# Side-chain swaps in a minibinder against a Glycomyces mRNA interferase

Target, an mRNA interferase from Glycomyces: MNRGDIYLCDLGNPIGHEQGDRRPVVIVSRDEMSRFGIPVVVPVSRTRKEYPTHVELEGVLPVTSYVQCEHLRTVSTERFIRHVGTVDGIHMMKIELVLRRILGLT

Starting design, a 72-residue minibinder: SRMRKAPFFSGRRRRAARELLLEIETGTPEAAIALAERLLREHAGDDDDEGEWFKAFLREERRRLRARLAAQ

Folding the sequences together gives this model.
């Protein structure tokens, strides 16, 4: 469970009738956070919106998809359903650049 | 390869994804398009999150196959 791994994740509230919002998430934190069970992740969407905070993934998941960096969050690894892919170094560099901008880091 | 995309899905969708990807590798584009279209009809009522990803996958593979035919 490493930086750049993609997991299918239950991001929704499991209380009540509604199925949780199950989405792929990219692990963007150092591997230690995963070992502690509290990785930082960014959700992935199928929907193309052309936001400057989105990073396109092609050839990684079954569908061309978009890493929504503005929705970065911590999740428990208990919400992970299964491993579904891995982002290469080039995609991780793009994600990192966008996250640095969002967080005001240089 | 494209076969690595099938583990995204579970159950019958995983089997169907593998079947389509195998048809793409070993058959004709026309046969693969027909299979993708049949699967779209069979799964039209899938409204859960994985189901929407599955239908999007079928549409994208059909698009790629159609592009291959157009590029002869």
């Amino acid at each position: 469970m490493n930086r750049g791994d993609i997991y299918l994740c239950d991001l929704g509230n499991p209380i009540g009738h509604e199925q949780g919002d199950r989405r792929p998430v990219v692990i963007v934190s150092r591997d230690e956070m995963s070992r502690f069970g509290i990785p930082v992740v960014v959700p992935v969407s199928r929907t193309r919106k052309e936001y400057p905070t989105h990073v396109e993934l092609e050839g990684v998941l079954p569908v061309t998809s978009y890493v929504q960096c503005e929705h970065l969050r911590t999740v428990s690894t208990e919400r992970f359903i299964r491993h579904v892919g891995t982002v290469d170094g080039i995609h991780m560099m793009k994600i990192e650049l966008v996250l640095r901008r969002i967080l005001g880091l240089t | 390869s494209r076969m690595r995309k099938a583990p995204f899905f579970s159950g019958r969708r995983r089997r169907a994804a593998r079947e389509l990807l195998l048809e793409i590798e070993t058959g004709t584009p026309e046969a693969a398009i027909a299979l993708a279209e049949r699967l779209l009809r069979e799964h039209a009522g899938d409204d859960d999150d994985e189901g929407e990803w599955f239908k999007a996958f079928l549409r994208e593979e059909r698009r790629r196959l159609r592009a291959r035919l157009a590029a002869q």

The site on the target combines strands and loops. Pro24, Leu61, Pro62, Val63 and Val84 provide a nonpolar surface, accompanied by the polar Thr64 and Ser65 and the charged Asp21, Arg22, Arg46 and Arg82. The binder meets this site mainly through helix 1, the loop that follows it, and helix 4.

All structures and outcomes here are a model's predictions, plausible but untested by experiment. Each mutant carries one swap in the binder and is compared with the baseline, the best design so far.

## 1. Asp49→Leu

With Asp49→Leu in helix 4, predicted affinity decreases sharply. The aspartate lies against target Arg22 and hydrogen-bonds to its backbone, despite the like charge of target Asp21 nearby. Leucine removes that repulsion, yet the mutant cannot be placed reliably on the target, suggesting that the polar contact matters more. Asp49 stays.

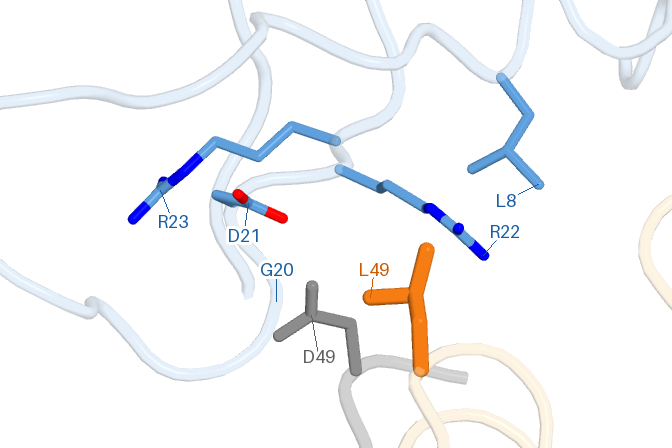
Asp49→Leu, with the old side chain in gray, the new one in orange, and target residues including Asp21 and Arg22 in blue. Here and below, any dashes link polar atoms that lie close in one sampled model; a bond that most other predictions lack is treated as absent in the text.

## 2. Trp53→Arg

Trp53→Arg, also in helix 4, gives a far poorer predicted binder. The tryptophan spreads across target Pro24, Arg46, Leu61, Val63 and Ser65, whereas the mutant has no clear binding position. A flexible, charged chain probably cannot replace that broad ring, especially beside the positive Arg46. The swap is dropped.

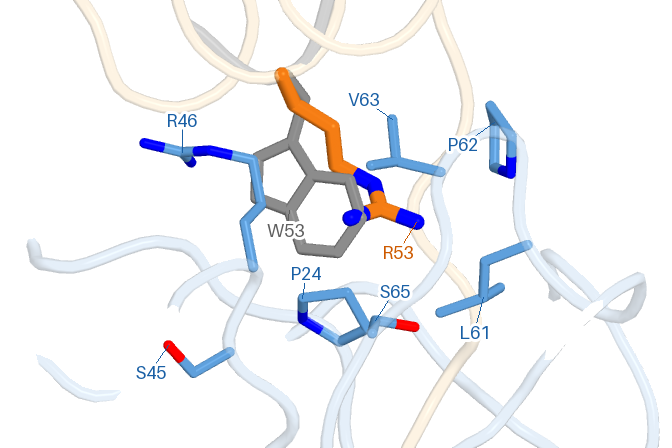
Trp53→Arg overlaid on the baseline pose, with target Pro24, Arg46, Leu61, Val63 and Ser65.

## 3. Lys5→Arg

Lys5→Arg in helix 1 leaves predicted affinity essentially unchanged. Lysine makes no lasting contact, while arginine touches target Gly59 and hydrogen-bonds to its backbone. These additions bring no evident benefit, so the baseline keeps lysine.

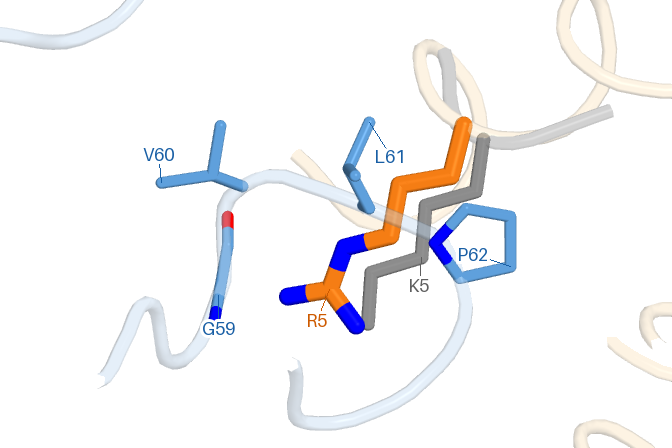
Lys5→Arg beside the target loop from Gly59 to Pro62.

## 4. Arg64→His

After Arg64→His in helix 4, predicted affinity is about the same. Arginine only grazes target Glu58 and Thr64, and histidine has no consistent partner, so there seems to be little to lose. The swap is not carried forward.

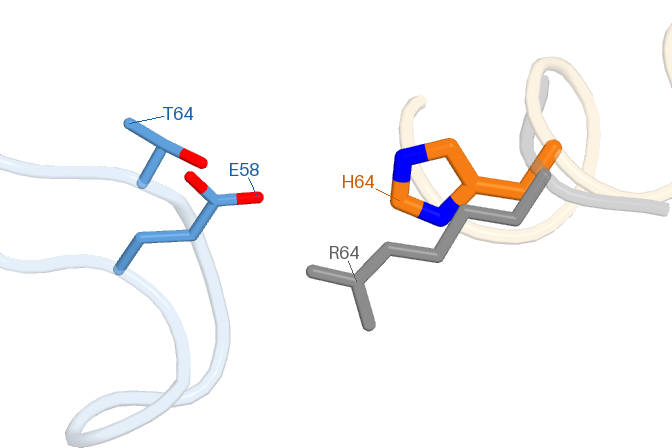
Arg64→His with target Glu58 and Thr64.

## 5. Phe9→Lys

The Phe9→Lys mutant is a much poorer predicted binder. From the loop after helix 1, phenylalanine rests on target Pro62; with lysine, the binder's placement becomes uncertain. Aromatic rings pair well with proline rings, and a charged chain is probably a weak substitute. Phe9 is retained.

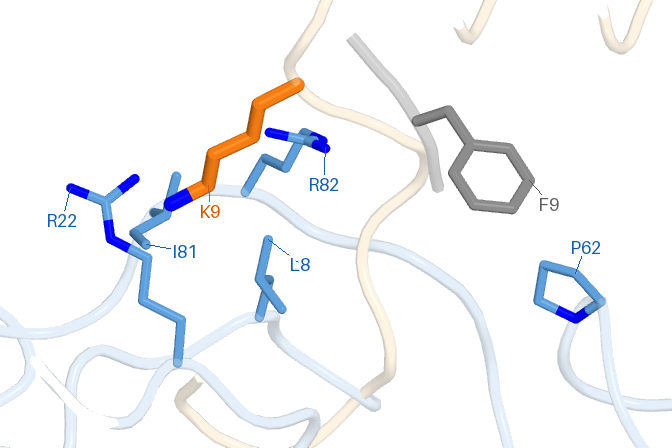
Phe9→Lys superimposed on the baseline pose, with target residues including Pro62 and Arg82.

## 6. Phe8→Met

Predicted affinity decreases with Phe8→Met in helix 1. Phenylalanine contacts target Pro24, Leu61, Pro62 and Val84, and its backbone hydrogen-bonds to target Arg82. Methionine preserves all but the Leu61 contact, while binder Trp53 gains one with target Ser45. The slimmer chain probably fills this nonpolar patch less completely, and the baseline stands.

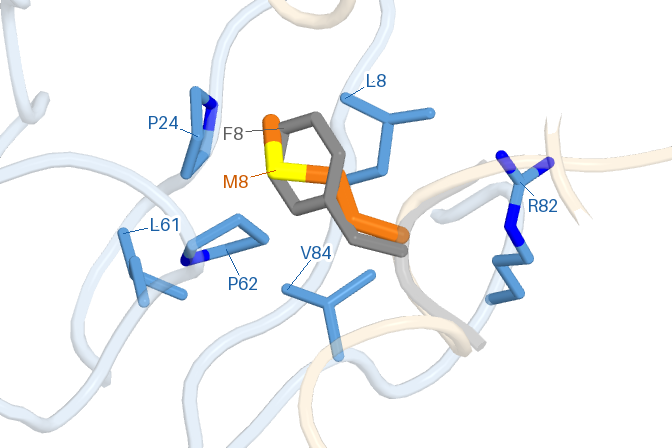
Phe8→Met among target Pro24, Leu61, Pro62, Arg82 and Val84.

## 7. Glu50→Tyr

Glu50→Tyr in helix 4 causes a large decrease in predicted affinity. Glutamate forms a salt bridge with target Arg82, and the tyrosine mutant yields no dependable complex. Loss of the charge pair is a likely cause, though the added bulk may contribute. Glu50 remains.

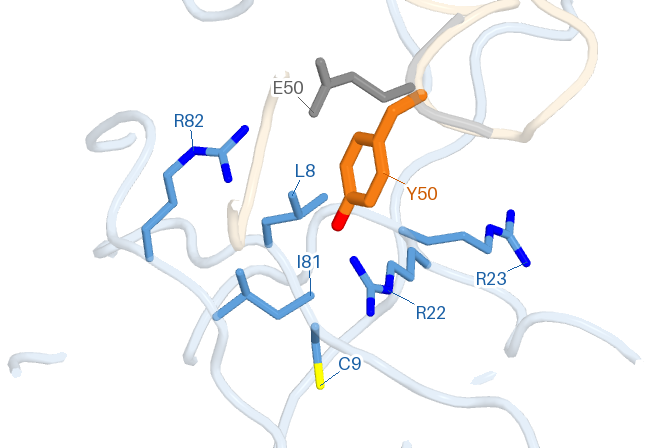
Glu50→Tyr overlaid on the baseline pose, with target residues including Arg22 and Arg82.

## 8. Phe57→Ile

Phe57→Ile in helix 4 produces a far poorer predicted binder. Like binder Phe9, this phenylalanine lies against target Pro62. Isoleucine is also hydrophobic, but the model no longer settles on a binding arrangement, perhaps because a shorter, branched chain cannot reproduce the ring's contact. The swap is discarded.

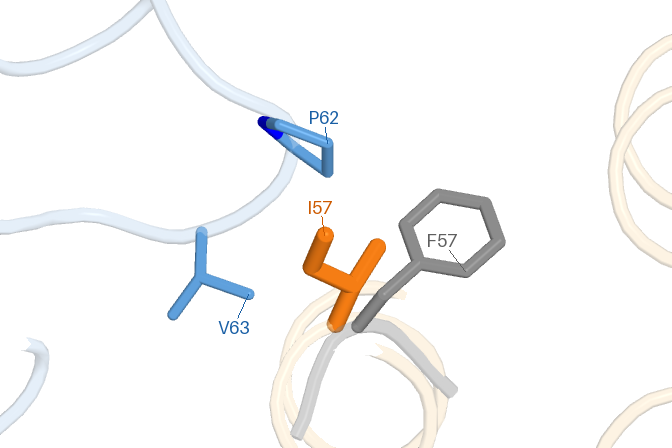
Phe57→Ile placed on the baseline pose, beside target Pro62 and Val63.

## 9. Glu60→Ile

Predicted affinity decreases steeply with Glu60→Ile in helix 4. Glutamate touches target Val63 and Thr64 and hydrogen-bonds to both the backbone and side chain of Thr64. An isoleucine side chain can make neither bond, which may explain why the mutant has no well-defined position on the target. It is set aside.

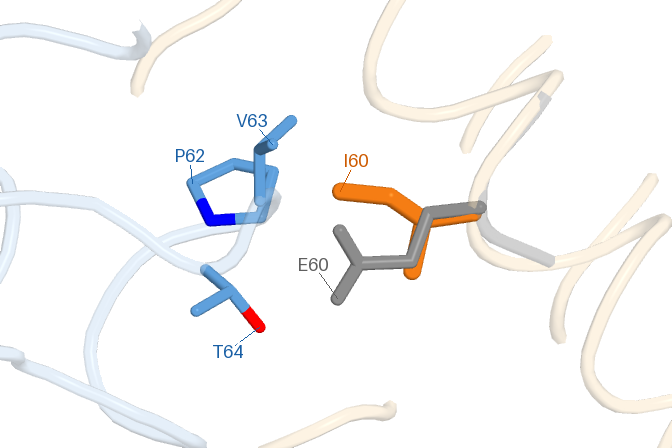
Glu60→Ile overlaid on the baseline pose, with target Pro62, Val63 and Thr64.

## 10. Phe57→Leu

The Phe57→Leu mutant is a much poorer predicted binder. The ring's contact with target Pro62 again gives way to an uncertain complex. Leucine suits a helix better than isoleucine does, so their shared result points toward a need for the ring's reach or flat face. Phe57 stays.

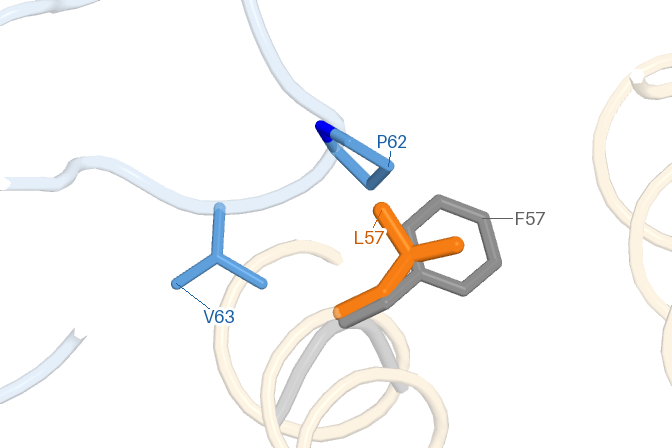
Phe57→Leu superimposed on the baseline pose, next to target Pro62 and Val63.

## 11. Glu60→Gln

With Glu60→Gln, predicted affinity increases. Glutamine keeps the contact with target Val63 and the hydrogen bonds to target Thr64, and adds a hydrogen bond to the backbone of target Pro62. Unlike a carboxylate, its amide can donate to a backbone carbonyl, a plausible source of the gain. Elsewhere, binder Arg14 no longer lies close to the like charge of target Arg82. This mutant becomes the baseline.

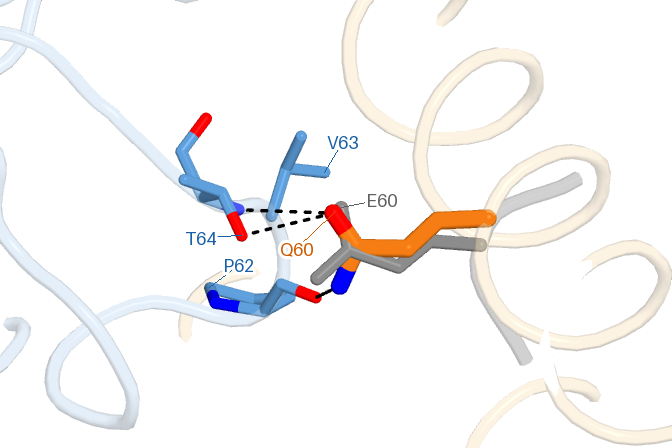
Glu60→Gln alongside target Pro62, Val63 and Thr64.

## 12. Glu52→Asp

Glu52→Asp in helix 4 makes no appreciable difference to predicted affinity. Either acid only brushes target Arg46, so shortening the side chain changes little at the interface. The baseline keeps Glu52.

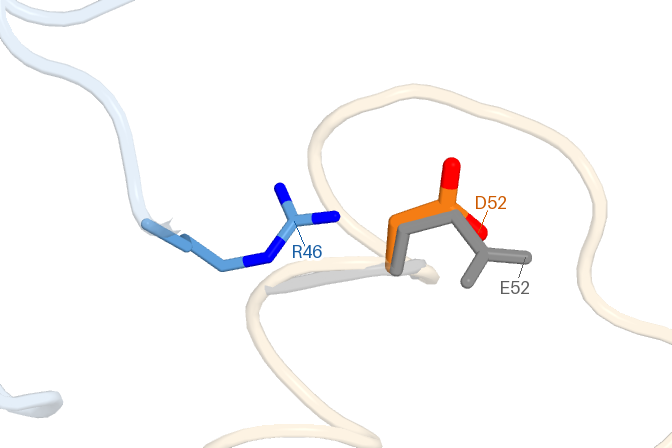
Glu52→Asp near target Arg46.

## 13. Phe8→Asp

Phe8→Asp yields a far poorer predicted binder. In the current baseline, the ring touches target Leu8 as well as Pro24, Leu61, Pro62 and Val84. With aspartate, no convincing complex forms, probably because a small, charged group leaves the patch unfilled and is costly to bury. Together with the methionine result, this argues for a large aromatic residue, and Phe8 remains.

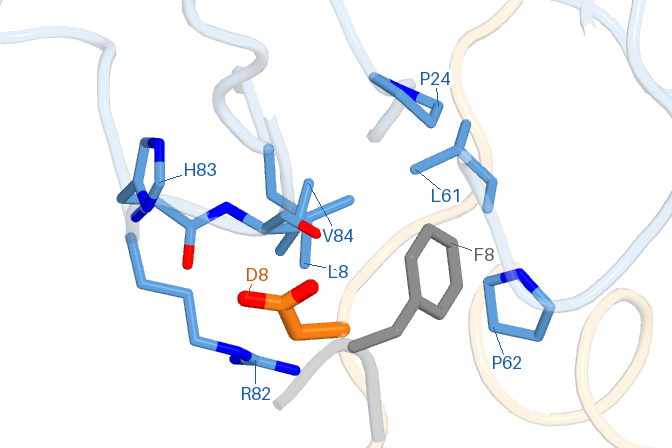
Phe8→Asp laid over the baseline pose, among target Leu8, Pro24, Leu61, Pro62 and Val84.

## 14. Lys5→Tyr

The Lys5→Tyr mutant is a better predicted binder. Where lysine has no stable partner, tyrosine hydrogen-bonds to the backbone of target Gly59 and lies across Gly59, Leu61 and Pro62. Arginine at this position also reaches Gly59, without benefit, so the ring's wider nonpolar contact is the likelier explanation.

Other contacts shift too. Binder Arg4 gains a hydrogen bond to the target Gly59 backbone, and binder Arg14 is again near target Arg82. Binder Ala6 loses contact with target His83, and binder Gln60 loses its bond to target Pro62. Tyr5 joins Gln60 in the baseline.

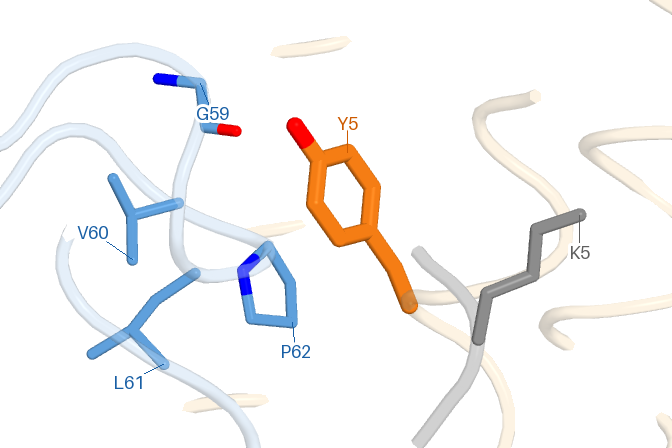
Lys5→Tyr with the previous binder overlaid on the new pose, beside target Gly59, Val60, Leu61 and Pro62.

## 15. Glu50→Lys

Predicted affinity decreases greatly with Glu50→Lys. The salt bridge to target Arg82 disappears, and lysine puts a positive charge near target Arg22. Binder Asp49 also stops packing against Arg22, while binder Trp53 picks up target Ser45. Since both tyrosine and lysine fare badly, the negative charge appears important, and Glu50 is kept.

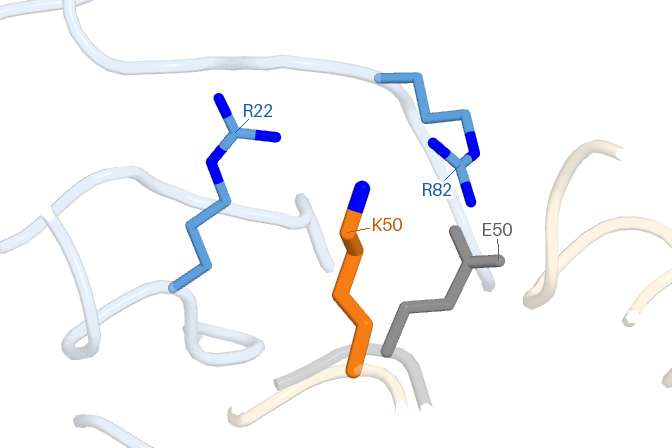
Glu50→Lys with target Arg22 and Arg82.

## 16. Pro7→Asn

Pro7→Asn in helix 1 gives a better predicted binder. In the baseline, proline makes only glancing contact with target Arg82, whereas asparagine hydrogen-bonds to it through the binder's backbone. Removing the proline ring may let the backbone settle more favorably. However, Pro7 makes such a bond in the starting design, so the contacts do not fully explain the gain. The swap is kept.

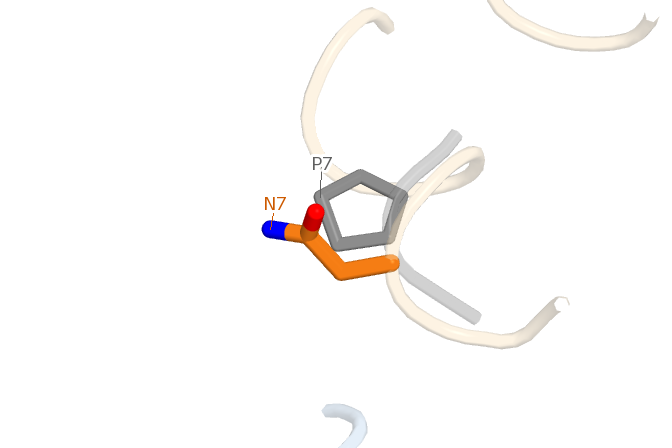
Pro7→Asn, with no target residue near enough to be drawn.

## The final design and what the target favors

The best design combines Lys5→Tyr + Pro7→Asn + Glu60→Gln and is a far better predicted binder than the starting design, with a confidently modelled interface.

Final design: SRMRYANFFSGRRRRAARELLLEIETGTPEAAIALAERLLREHAGDDDDEGEWFKAFLRQERRRLRARLAAQ

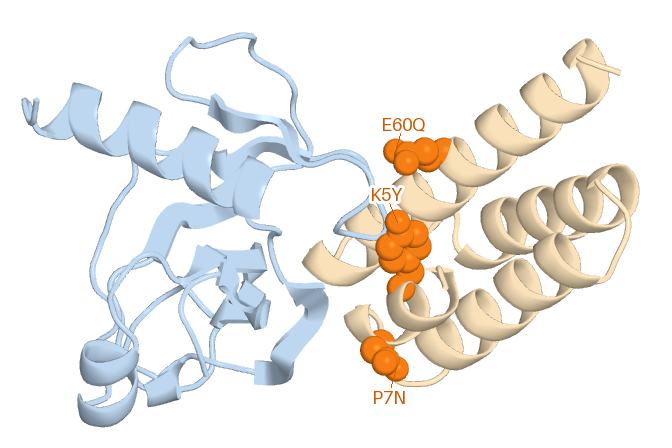
The final complex, with the target in pale blue, the binder in pale orange, and the side chains from Lys5→Tyr + Pro7→Asn + Glu60→Gln as orange spheres.

The predictions favor a binder that covers the target's nonpolar surface with aromatic rings. Binder Phe8 and Trp53 share target Pro24 and Leu61, while binder Tyr5, Phe8, Phe9 and Phe57 gather around target Pro62.

Around those rings, the preferred residues match specific polar groups: binder Asp49 at the backbone of target Arg22, an acid at binder position 50 opposite target Arg82, and a neutral amide at binder position 60 beside target Thr64. Asparagine is preferred to proline at binder position 7. Positions 52 and 64 tolerate the swaps tried, although binder Arg64 forms a salt bridge with target Glu58 in the final design.

The predictions weigh against putting charges in place of the interface rings, trading Phe8 or Phe57 for nonaromatic hydrophobic residues, removing or reversing the charge at position 50, and replacing the hydrogen-bonding side chains at positions 49 and 60 with nonpolar ones.